# Mutational analysis of a minibinder against a DUF7848 domain-containing protein

The target was a DUF7848 domain-containing protein from Streptomyces.

Target sequence: MEIQITGIRKHVAECVTETAGKACGIRSSVWEAPTQLNHWIRAHAGETGHTKYKKHTEEPVSTSPKRAE

Starting binder sequence: SEELEGMTFLGKSEHAEGYPDKDGNLAVIIKEDGKEEIIKGKATSLESAKEFKKKAREKSKSETAAMDALTFYTMYLDQLKEQNS

Here is the predicted structure of the unmutated complex.
């Protein structure tokens, strides 16, 4: 069985900054390019001053029979 | 479509698509609940980015979609700065 990438990677950022013990928790939209996700993070940081983030990446895959070799 | 004539593709998020032109104009299409709203503005400064986001927030009511519009605006502003450096 071979593993095939079957779709575009999807990226979401989560702001995990805590201020006065309260977590921000805001999530970005789903982005298809990591550079776009980074711009979201910079935009949120510029507005809020928040500095701590997690990135989440999803990559859809499927299995298929091996090619003849 | 006619509204995107002369524009290229900047990118796509879950809720929005960005389309710049060669003259520093940006169109962002917000797609929510089967509706499309378009926000247009010129990418000149980070201060103008705040107004662009405010326009998007007024049309969408979604903070998430407004942040997408702001994100596309700052992406395009950075591209223009690189072209001029």

All structures and effects on binding were computed rather than measured.

## 1. S13F and D68T

The S13F/D68T mutant was predicted to be far less able to bind than the starting design, which remained the current lead. Binder residues S13, on the first strand, and D68, on the second helix, had both rested against target W31, with D68 also hydrogen-bonding to target S29. The mutant could not be placed reliably on the target, and the two mutations' effects could not be separated.

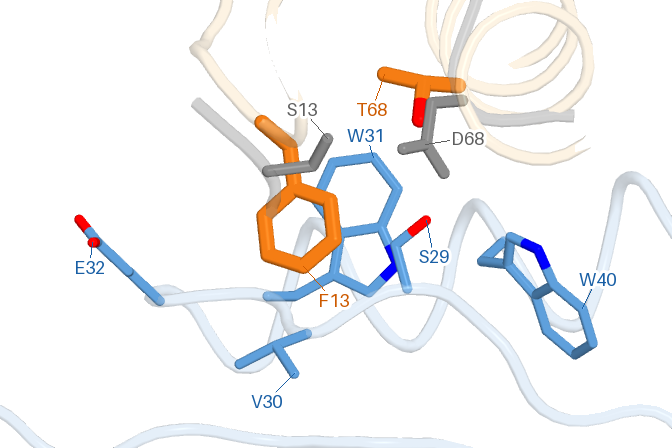
S13F and D68T near target S29 and W31, with old side chains in gray, new ones in orange and target residues in blue. Only one of the repeated predictions is pictured each time, with dashes for its possible hydrogen bonds; the text goes by what most predictions agree on, which may be fewer bonds.

## 2. T64K

The predicted effect of T64K was to strengthen binding, and this mutant became the current lead. On the binder's second helix, threonine had packed against target S29, whereas lysine only grazed target R27, S28 and S29. A long, flexible side chain may suit this polar loop, although such faint contacts did not explain the gain.

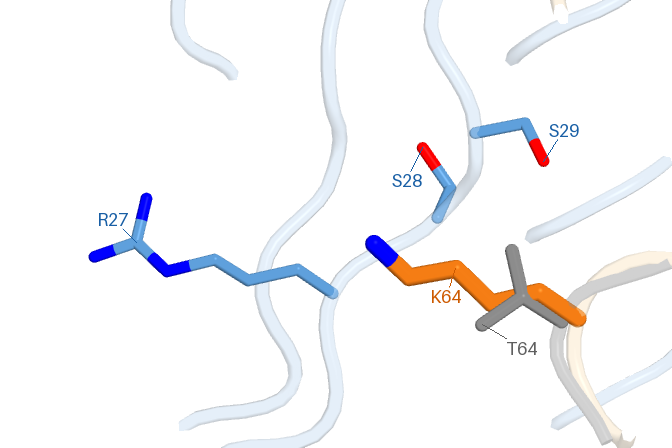
T64K beside target R27, S28 and S29.

## 3. E63I

Following E63I, the modelled complex was far less stable, and the mutation was dropped. Binder E63, on the second helix, had lain near the similarly charged target E47, while isoleucine made no lasting contact. Removing a repulsion would ordinarily help, so the contacts left this loss unexplained.

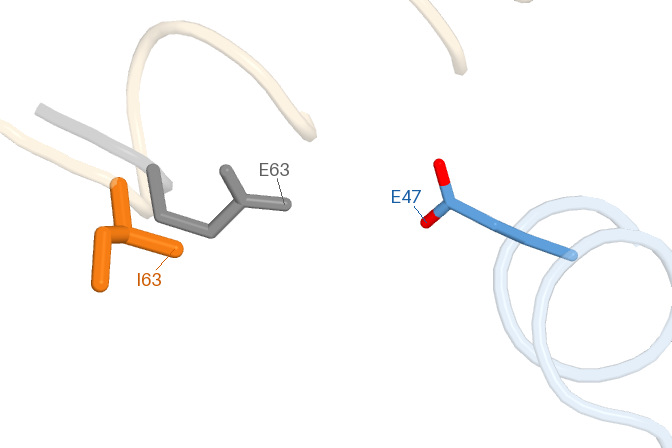
E63I near target E47.

## 4. F72A

F72A was evaluated for its effect on binding, and the prediction was strongly unfavorable. Phenylalanine on the binder's second helix had packed against target W31, a contact alanine could not sustain. A new salt bridge between binder R57 and target E47, among other adjustments, did not compensate. This suggested that the tryptophan needed a large nonpolar partner, and F72 was retained.

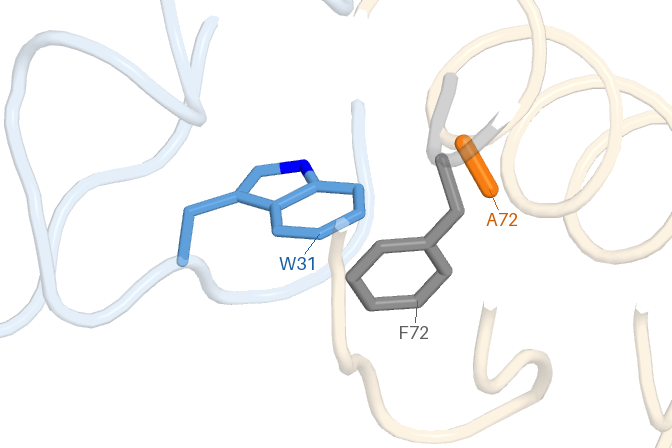
F72A beside target W31.

## 5. H15K

The H15K mutant was expected to bind more tightly than the current lead, and replaced it. Histidine and lysine alike only brushed target S29 from this binder loop. Elsewhere, binder L10 gained a backbone hydrogen bond to target Q36 and binder K64 settled against target S28 and S29, while binder D78 left target H39. The benefit may therefore have been indirect.

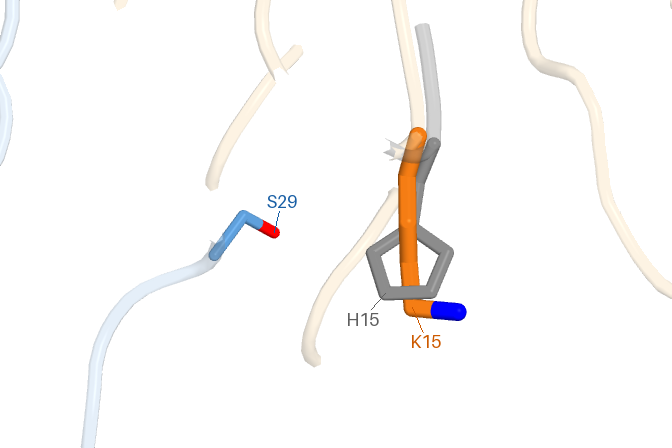
H15K near target S29.

## 6. M67V and T71L

Together, M67V and T71L were predicted to leave the binder much less able to engage the target, and neither was kept. From the binder's second helix, M67 had contacted target W40, A43 and H44, and T71 had contacted target W31, H39 and W40. No dependable binding arrangement emerged for the mutant. Valine may have lacked reach, or leucine may have been too bulky.

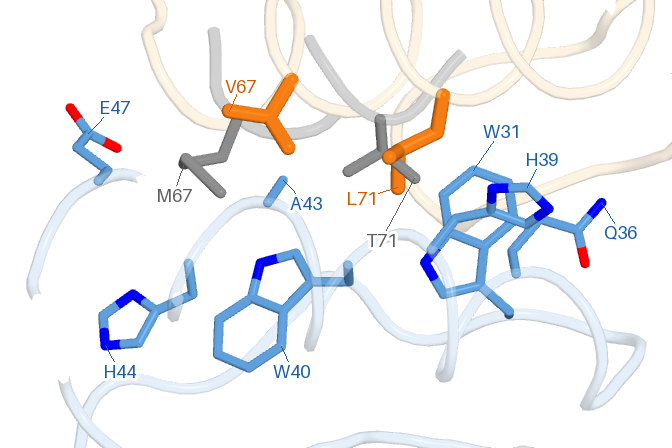
M67V and T71L among target W31, H39, W40, A43 and H44.

## 7. E14Y and M67E

The computed effect of E14Y with M67E was to weaken binding severely, so both were discarded. Binder loop residue E14 had lain against target S29 and V30, hydrogen-bonding to the V30 backbone, while binder M67 had covered target W40, A43 and H44. The mutant's position on the target was uncertain. Burying a charge at position 67 was a plausible cost, but the tyrosine may also have contributed.

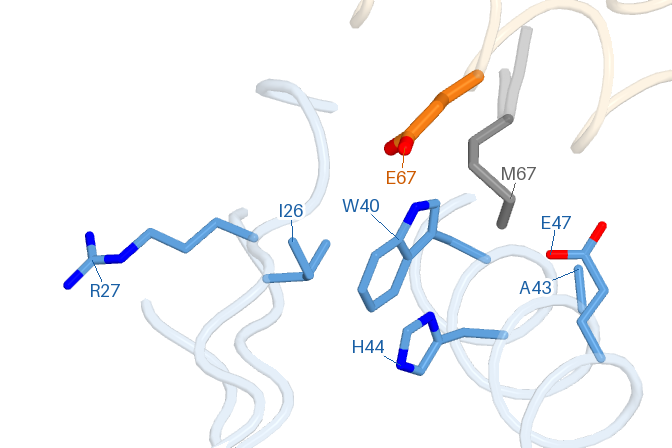
M67E near target W40, A43, H44 and E47.

## 8. L10H and G11Y

After L10H and G11Y, the complex was predicted to be far less stable, and the current lead stood. On the binder's first strand, L10 had formed a backbone hydrogen bond to target Q36, which binder G11 scarcely reached. No reliable complex was obtained. A more polar residue at position 10 or a large ring replacing glycine could have disturbed the strand.

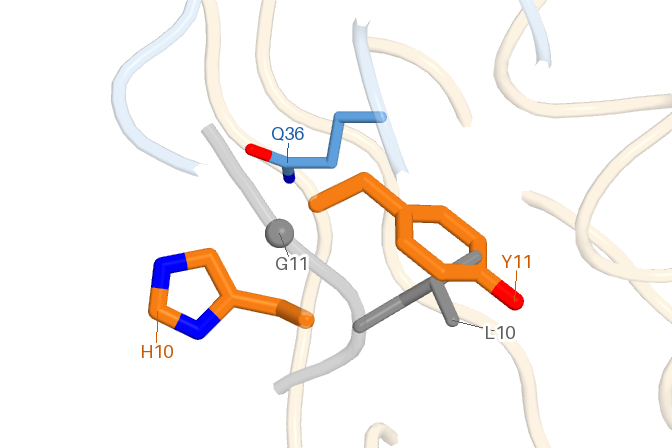
L10H and G11Y beside target Q36.

## 9. S13I

When S13I was assessed, the computed verdict on binding was strongly unfavorable, and serine was retained. Binder S13 had sat against target W31, and the mutant found no convincing placement. Together with the earlier mutant containing S13F, this suggested that the strand had little room here for a larger hydrophobic side chain.

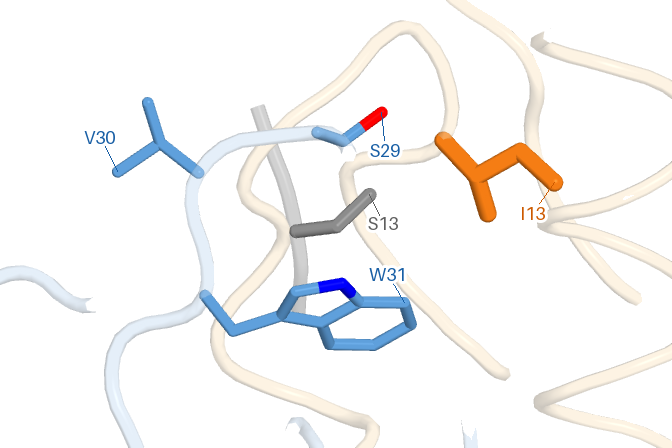
S13I laid onto the earlier design's pose, near target S29, V30 and W31.

## 10. L70Y and T74L

The L70Y/T74L mutant was expected to bind more tightly than the current lead, and both mutations were carried forward. On the binder's second helix, Y70 preserved leucine's packing against target A43 and E47, while L74 rested on A43, which threonine had only skimmed. Binder K12 gained packing and a backbone hydrogen bond with target E32, although binder L10 lost its bond to target Q36. At target E47, binder K53 stopped packing and binder E63 no longer brought a like charge close. Fuller coverage of the small, nonpolar A43 may have helped, but neither mutation could be credited alone.

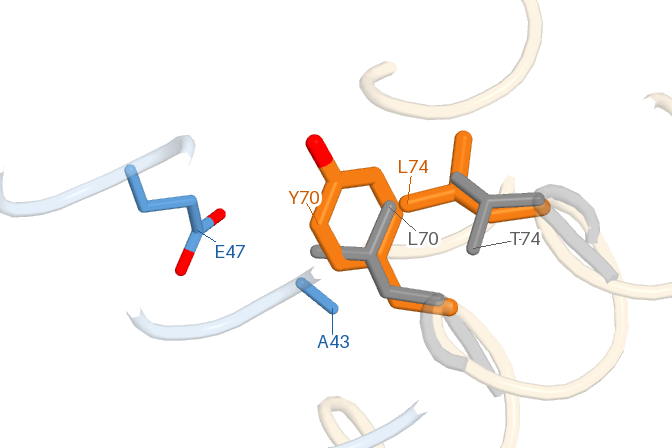
L70Y and T74L beside target A43 and E47.

## 11. K15D and M67E

The K15D/M67E mutant was predicted to be far less able to bind, and was set aside. Binder D15 lost lysine's faint contact with target S29. Binder E67 hydrogen-bonded to target W40 but gave up methionine's packing against target W40, A43 and H44. A polar bond probably substituted poorly for that packing, although K15D confounded the comparison.

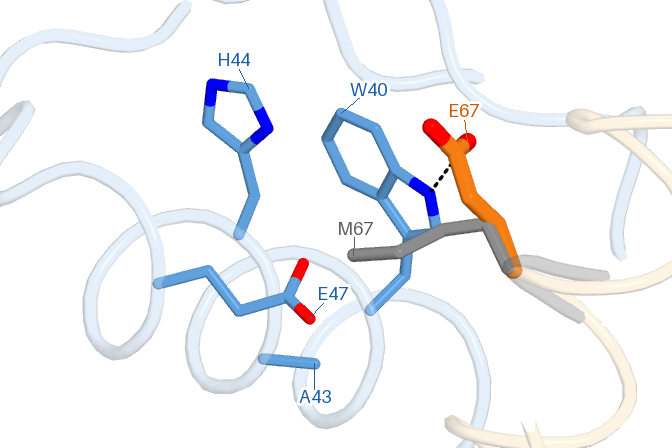
M67E with target W40, A43, H44 and E47.

## 12. D68L

The modelled effect of D68L was to weaken binding greatly, so aspartate stayed. Binder D68 had hydrogen-bonded to target S29 while touching target W31, and the mutant could not be positioned with confidence. Leucine's side chain cannot form that bond, and the site may have preferred aspartate's shape and charge, consistent with the earlier mutant containing D68T.

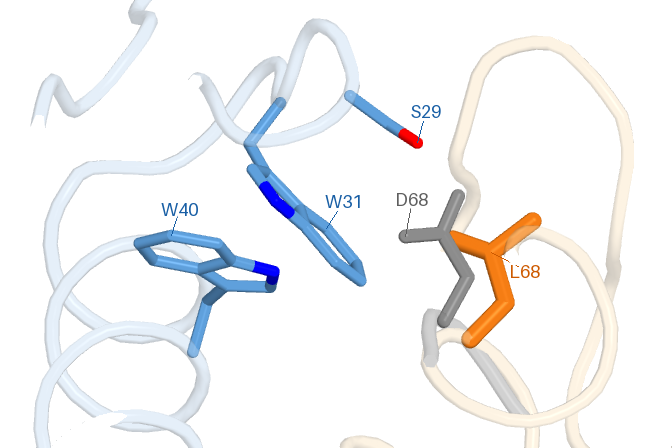
D68L near target S29, W31 and W40.

## 13. S60T

Following S60T, the modelled complex was about equally stable, and the mutation was not adopted. Neither residue at this position on the binder's first helix consistently touched the target. An added backbone hydrogen bond from binder K12 to target Q36 brought no evident advantage.

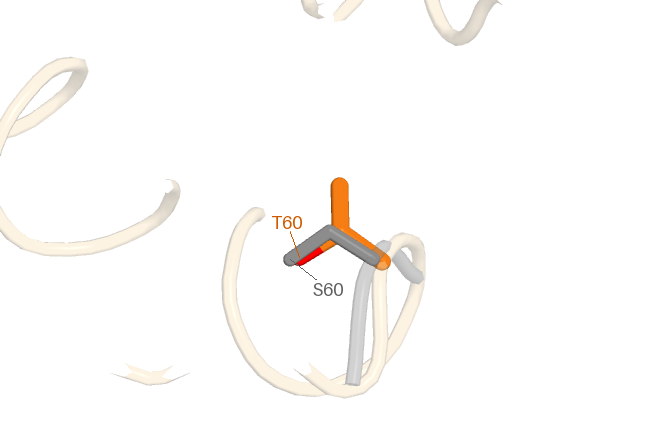
S60T, with no target residue close enough to be drawn.

## 14. E2K

E2K was examined for its effect on binding, and the prediction was essentially neutral, leaving the current lead unchanged. This loop position near the binder's amino terminus had no persistent target contact with either charge, which probably explained the tolerance.

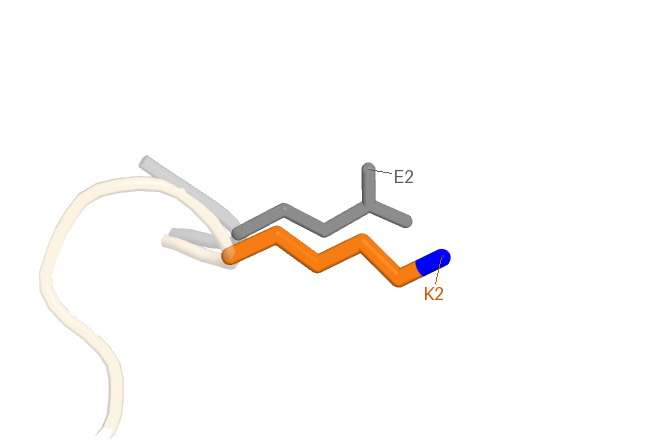
E2K, with no target residue near enough to show.

## 15. K53T

The K53T mutant was expected to bind far less tightly than the current lead, and was rejected. Lysine on the binder's first helix had formed a salt bridge with target E47, which the short, neutral threonine could not replace. Binder Y70 gained a hydrogen bond to E47, but binder K12 lost its backbone bond to target E32 and binder M67 left target W40. The charge pair may thus have steadied the wider interface.

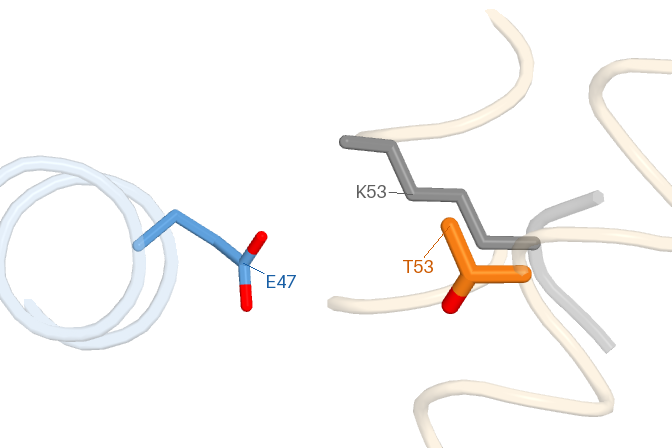
K53T beside target E47.

## 16. E82A

E82A was predicted to leave the binder about as able to bind as before, and was not carried forward. Near the end of the binder's second helix, neither glutamate nor alanine engaged the target steadily, so there was apparently little to lose.

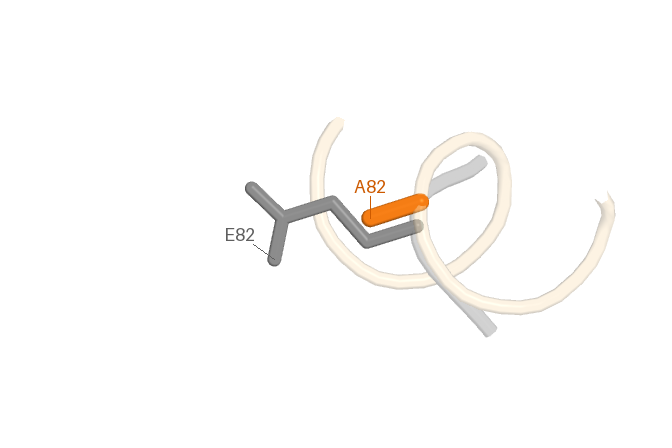
E82A, with no target residue within drawing distance.

## 17. S48E

The computed effect of S48E was to leave binding much as it was, and serine was kept. Neither side chain held a target contact from this site on the binder's first helix, suggesting that the added charge lay outside the interface.

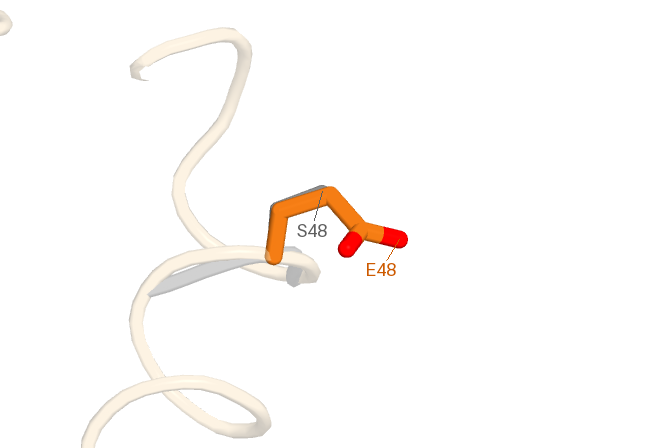
S48E, with no target residue close enough to appear.

## 18. E14V and D68N

With E14V and D68N, the predicted complex was far less stable, and neither mutation was adopted. Binder V14 kept the backbone pairing with target V30 and packed against target S29 and W31, but lost glutamate's additional hydrogen bond to the V30 backbone. Binder N68 reproduced aspartate's contacts. Nevertheless, the binder shifted: its K12 and S13 left target E32 and W31, while its F9 and L10 met target E58, K10 and H11. Either mutation could have caused this rearrangement.

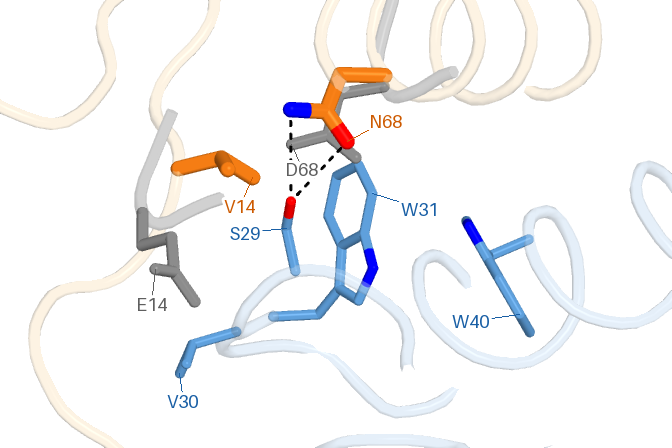
E14V and D68N near target S29, V30, W31 and W40.

## The resulting design and the target's preferences

The best design combined T64K, H15K, L70Y and T74L. It was predicted to bind far better than the starting design, with a confidently modelled interface.

Final binder sequence: SEELEGMTFLGKSEKAEGYPDKDGNLAVIIKEDGKEEIIKGKATSLESAKEFKKKAREKSKSEKAAMDAYTFYLMYLDQLKEQNS

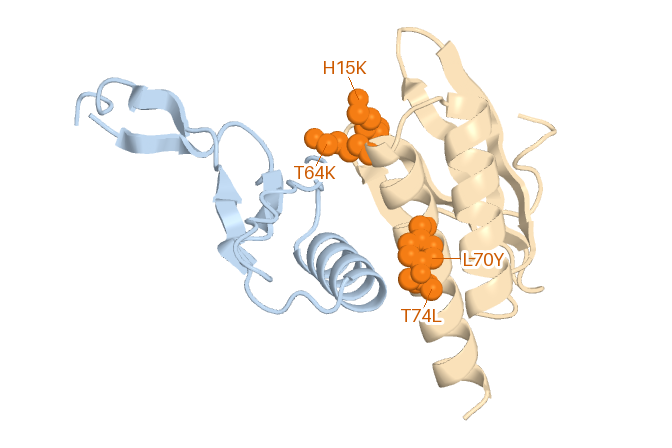
The whole final complex, with the target in pale blue, the binder in pale orange and side chains differing from the start as orange spheres.

The predictions favored a binder whose second helix covered target W31 and the helical face from Q36 to E47 with largely nonpolar side chains. Binder F72 supplied an aromatic partner for W31, with the compact T71 alongside. Binder M67 spanned target W40, A43 and H44, binder Y70 and L74 covered A43, and binder M75, never mutated, met target Q36 and H39.

Around this surface, the predictions favored a positive side chain at binder position 53 opposite target E47, aspartate at 68 for target S29, a small residue at 13, and lysines at 15 and 64. Binder K12 and E14 paired with the target backbone at E32 and V30.

They argued against enlarging binder S13, truncating F72, removing the charge of K53, or making E63 or D68 hydrophobic. Replacements of binder L10, G11, E14, M67 and T71 were also disfavored, though only tested in pairs, while mutations away from the interface offered no predicted gain.